Engineer: The target is a bacterial protein of the NTF2 enzyme family, and the binder is an 80-residue minibinder.

Target: MQAMHDLDAEDVEWINVVGHHWRGKATVYKGHVAIHKGMFATTSASVDTVMIRSIAPDVAVAVATLHFGASLDPRYPWVAAAKTRASFTMVKREGVWKIVHFQNTVIDPKAENDDVPAYDATGFPPPRDR

Starting binder: MKRKDMTPDEKAIYVLSKILGKPPKKGISMSARRVGNKIVGELRGIVPKNDDGSDTRVIIEVVADTEAEAKKQLLEILNS

What does the site look like?

Analyst: It is a largely hydrophobic surface of helices and strands. The binder's first helix lies against target M4, W14, L66 and F88, while its third strand pairs with the target backbone from D48 to S54. All structures and binding changes here are computed, with no measurement to confirm them.

Engineer: What does N50Q do in the binder's second strand?

Analyst: Predicted binding is about the same, so the baseline stays. Glutamine gives up asparagine's hydrogen bond to the target V47 backbone and its packing against target S46, apparently at little cost.

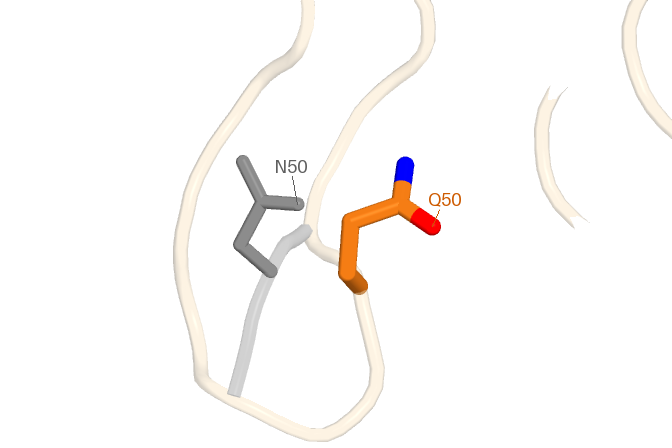
N50Q, with no target residue near enough to draw; close-ups show old side chains gray, new ones orange and target residues blue. The close-ups each come from a single predicted structure, whose polar contacts are dashed; the text counts only contacts that most of the models share.

Engineer: And I13A, in the first helix?

Analyst: A predicted gain, and the new baseline. Isoleucine touches target M4, W14, F88 and I99; alanine keeps only F88, while binder L16 reaches target A62. The smaller side chain may let the helix settle better.

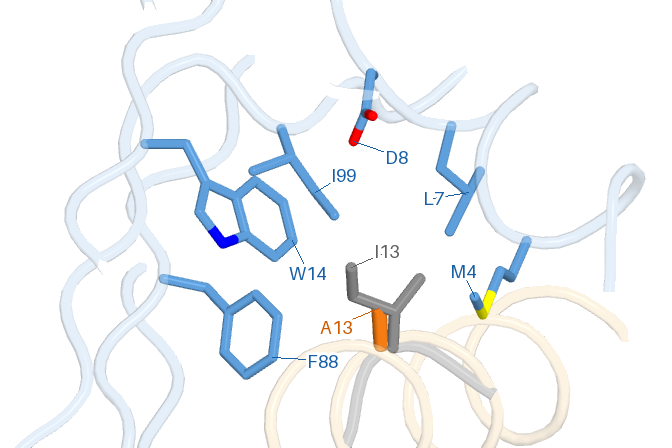
I13A among target M4, W14, F88 and I99.

Engineer: What about D9M, in the same helix?

Analyst: It ranks far worse. Aspartate hydrogen-bonds to target W14 and N104. Methionine adds packing against target M4 and L66 but loses both bonds, and the binder shifts. This spot seems to need a polar partner despite its greasy surroundings.

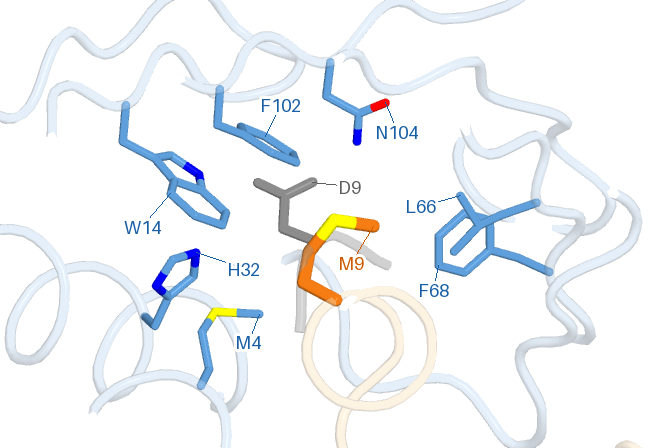
D9M near target W14, L66, F102 and N104.

Engineer: How does the loop edit K22H fare?

Analyst: The ranking is essentially unchanged, and the baseline stands. Neither side chain makes lasting contact with the target.

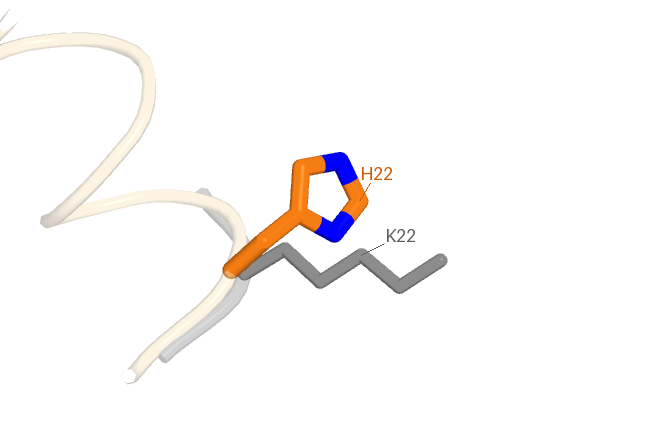
K22H, with no target residue close enough to show.

Engineer: What about N50D+R57S+V58I, across the second and third strands?

Analyst: Predicted binding is weaker. Binder D50 loses the bond to target V47, S57 keeps the backbone pairing but drops a hydrogen bond to target T49, and I58 only grazes target V50, as valine does. Their effects cannot be separated here.

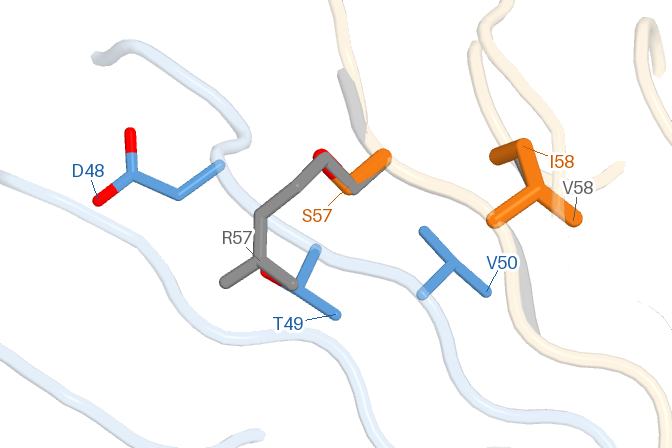
R57S+V58I beside target D48, T49 and V50.

Engineer: And K11R+K22H+P48D, in helix, loop and strand?

Analyst: This design ranks better and becomes the baseline. Binder R11 merely brushes target A45 and V47, where lysine rests against A45, and positions 22 and 48 stay off the interface. Binder L16 gains target I99 and binder L20 gains target L7, but other packing disappears, so the contacts give no clear explanation.

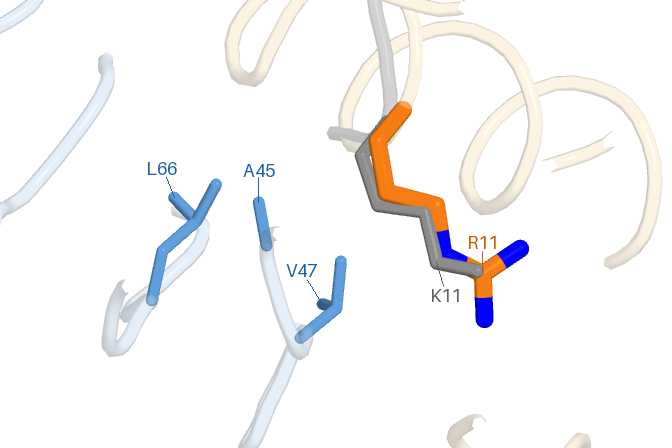
K11R near target A45, V47 and L66.

Engineer: Does T56S matter in the third strand?

Analyst: Predicted affinity holds level, so threonine stays. Serine loses packing against target V47 but still hydrogen-bonds to its backbone, suggesting that the hydroxyl suffices.

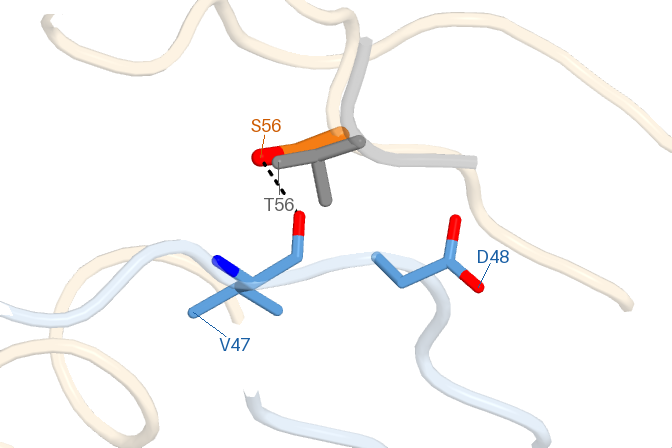
T56S beside target V47 and D48.

Engineer: What comes of D9R+R11V+L20I, all in the first helix?

Analyst: A large predicted loss. Binder R9 forms a salt bridge with target D8 but forfeits the bonds to target W14 and N104, and the binder moves. V11 meets target V47 and L66, and I20 trades target L7 for W97. The resemblance to D9M points to position 9, without isolating it.

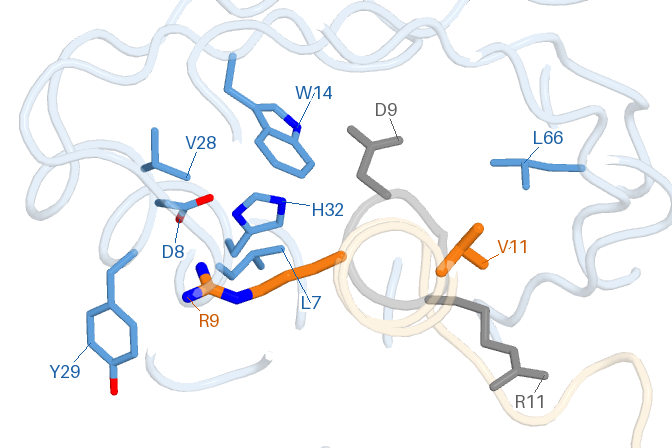
D9R+R11V with target D8, W14 and L66.

Engineer: And V58I by itself?

Analyst: It is expected to reduce affinity. Valine lightly touches target V50 and I52, isoleucine only V50, which explains little. This edit may also have contributed to the predicted loss with N50D+R57S+V58I.

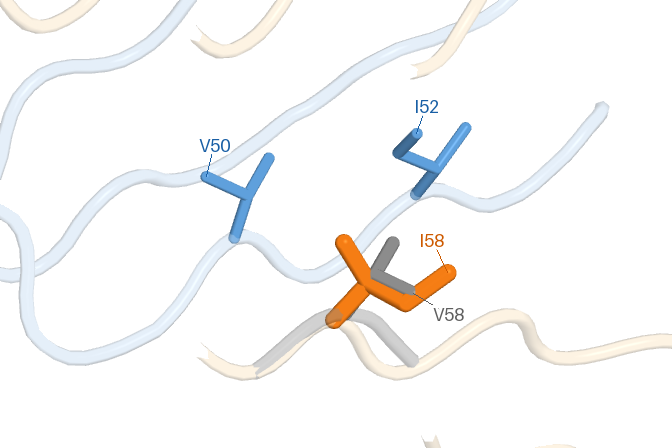
V58I near target V50 and I52.

Engineer: How about D5V+R57S+E61K, in the opening loop and third strand?

Analyst: The design ranks worse. Binder V5 gains a backbone bond to target H36, K61 adds packing against target M51, and the strand pairing survives. Binder M1 and D52 lose contacts, but no single cause stands out.

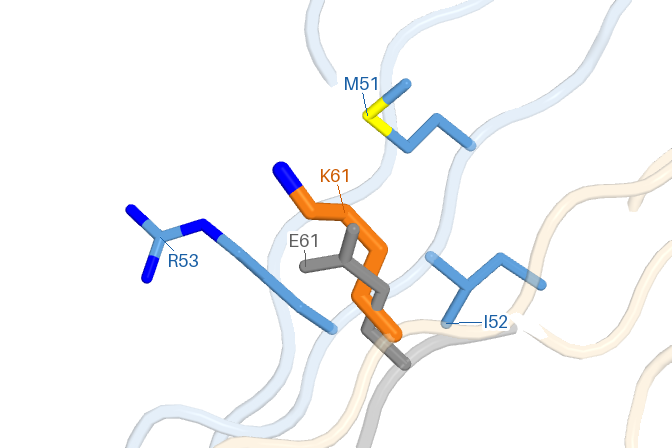
E61K beside target M51, I52 and R53.

Engineer: What happens with P8D+R11H+G21W along the first helix?

Analyst: Predicted binding is much weaker, although H11 bonds to the target A45 backbone and W21 reaches target I52, S54 and W97. Binder D8 bonds to target N104 but loses proline's contacts with target F40 and A45. A second carboxylate beside binder D9 may be costly in this aromatic patch, though the edits are confounded.

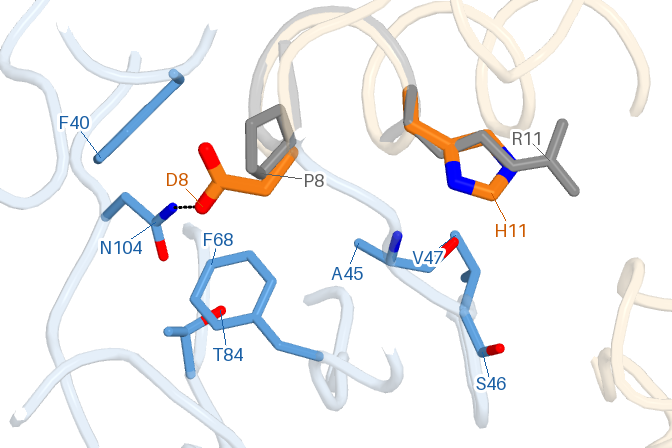
P8D+R11H among target F40, A45, F68 and N104.

Engineer: And A12E+A13V+R57Y, in the helix and third strand?

Analyst: A predicted loss. Binder E12 adds target A64 to alanine's L66 and F88 contacts, V13 presses closer to target M4, L7, F88 and I99, and Y57 keeps the backbone pairing. Burying a charge or refilling position 13 could be responsible.

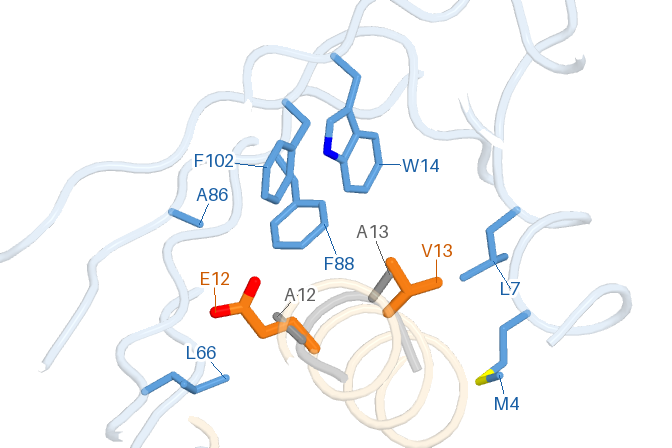
A12E+A13V against target M4, L7, L66 and F88.

Engineer: What does I59G do to the third strand?

Analyst: It ranks about level and is not carried forward. Glycine loses packing against target M51 but keeps the backbone bonds to target V50 and I52. Those may matter more, although new contacts near the target's C-terminus could compensate.

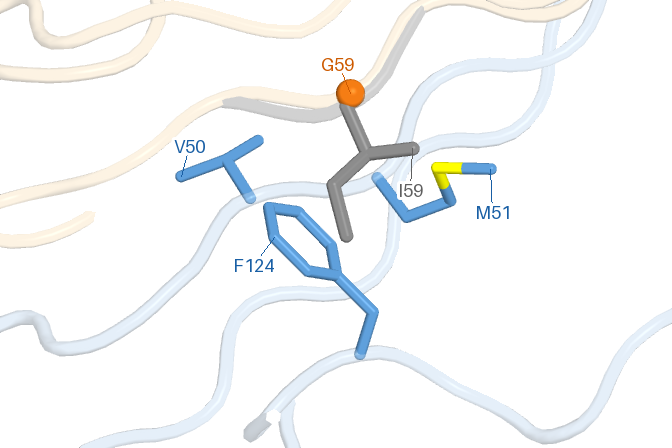
I59G near target V50, M51 and F124.

Engineer: How about K4T+R11N, in the opening loop and helix?

Analyst: The pair is expected to enhance affinity and becomes the baseline. Where lysine skims target H36, T4 makes a backbone bond to it and touches target S44. Binder R3 also settles against target A45, S46 and V47, while N11 remains as peripheral as arginine. Better loop seating is plausible, but either edit could produce it.

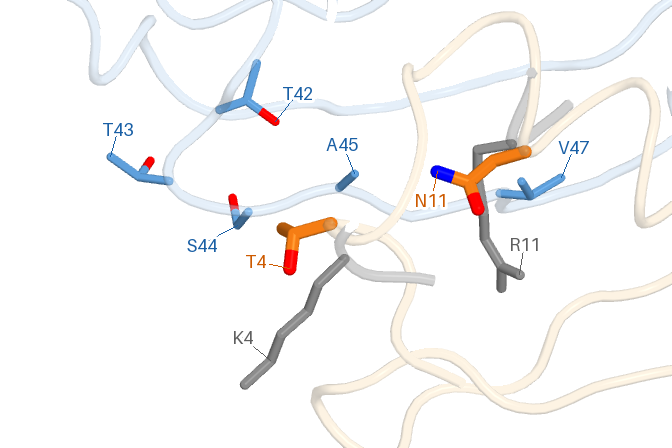
K4T+R11N near target S44, A45 and V47.

Engineer: And V15A+R57P+E61I, in the helix and third strand?

Analyst: This ranks far worse. Alanine loses valine's contacts with target V47 and V50. Proline, lacking an amide hydrogen, loses the backbone bond to target D48. Either could outweigh the contacts I61 adds with target S54, T122 and F124.

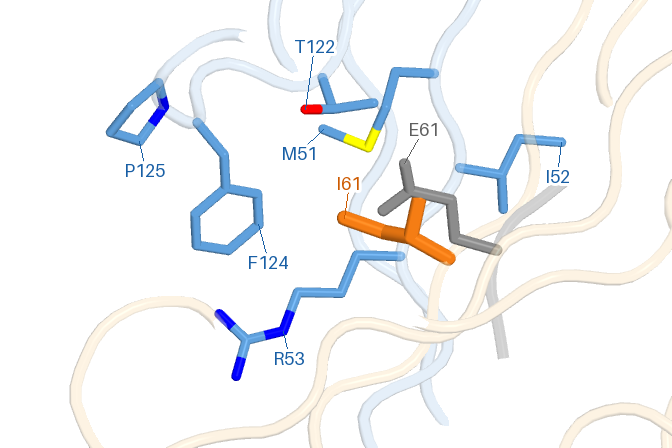
E61I among target M51, R53, T122 and F124.

Engineer: What about the strand neighbours I60Y+E61R?

Analyst: Expected affinity falls sharply. Tyrosine sits more firmly on target I52, but arginine loses glutamate's contact with target R53, perhaps through charge repulsion. Binder R3 also lets go of target A45, S46 and V47.

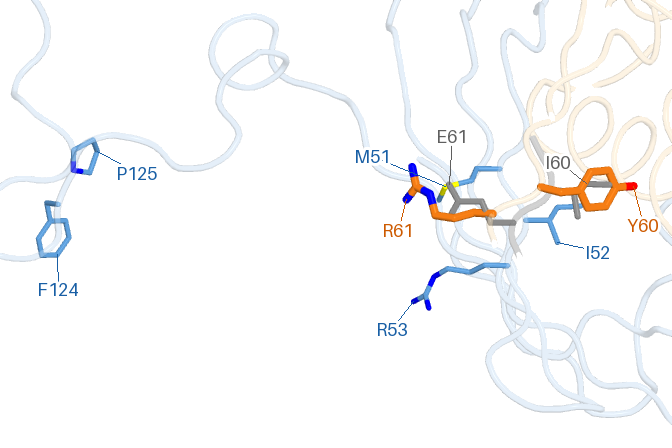
I60Y+E61R beside target M51, I52 and R53.

Engineer: How does A12L+L20V fare in the helix?

Analyst: Predicted binding is weaker. Binder L12 adds target A64, V20 keeps target L7 but loses W97, and the opening loop sheds several contacts. Crowding at 12 would also fit the A12E design, but the shorter reach at 20 could matter too.

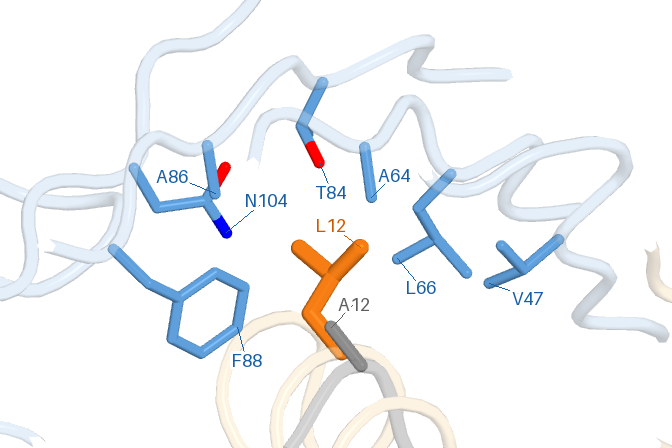
A12L among target A64, L66 and F88.

Engineer: And R44D+E61L, in the second and third strands?

Analyst: The predicted loss is large. Binder position 44 has no stable target contact either way, and L61 retains glutamate's contacts with target M51, I52 and R53. The opening loop loses its hold on target S46 and V47, but contacts at the edited positions do not explain the result.

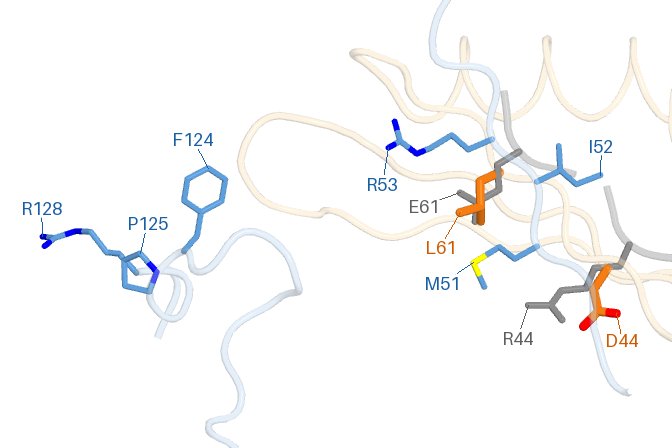
R44D+E61L with target M51, R53, F124 and R128.

Engineer: Which design is best overall?

Analyst: The one carrying K4T+K11N+I13A+K22H+P48D, which ranks far better than the start and has a confidently predicted interface.

Final binder: MKRTDMTPDENAAYVLSKILGHPPKKGISMSARRVGNKIVGELRGIVDKNDDGSDTRVIIEVVADTEAEAKKQLLEILNS

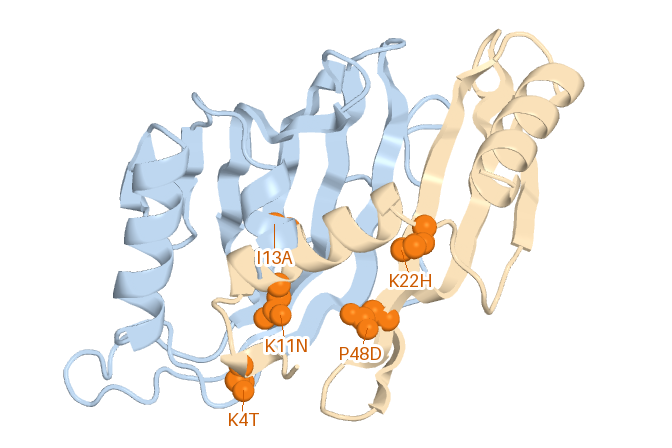
The final complex, target pale blue and binder pale orange, with side chains that differ from the start as orange spheres.

Engineer: So what does this target want from a binder?

Analyst: The predictions favor a hydrophobic helix face anchored by binder D9, hydrogen-bonded to target W14 and N104. Around it they favor proline at 8 against target F40 and F68, small alanines at 12 and 13 against target F88, and aliphatic side chains at 15, 16, 19 and 20. In the preferred loop, binder R3 and T4 lie along target S44 to V47.

They also favor backbone pairing through binder 57, 59 and 61, with a hydroxyl at 56 and valine at 58. Glutamate is the safest choice at 61, since every design replacing it ranks worse, though always with other edits. The predictions argue most directly against replacing D9 or putting isoleucine at 13 or 58, and more tentatively against charge at 8, bulk at 12 and proline at 57.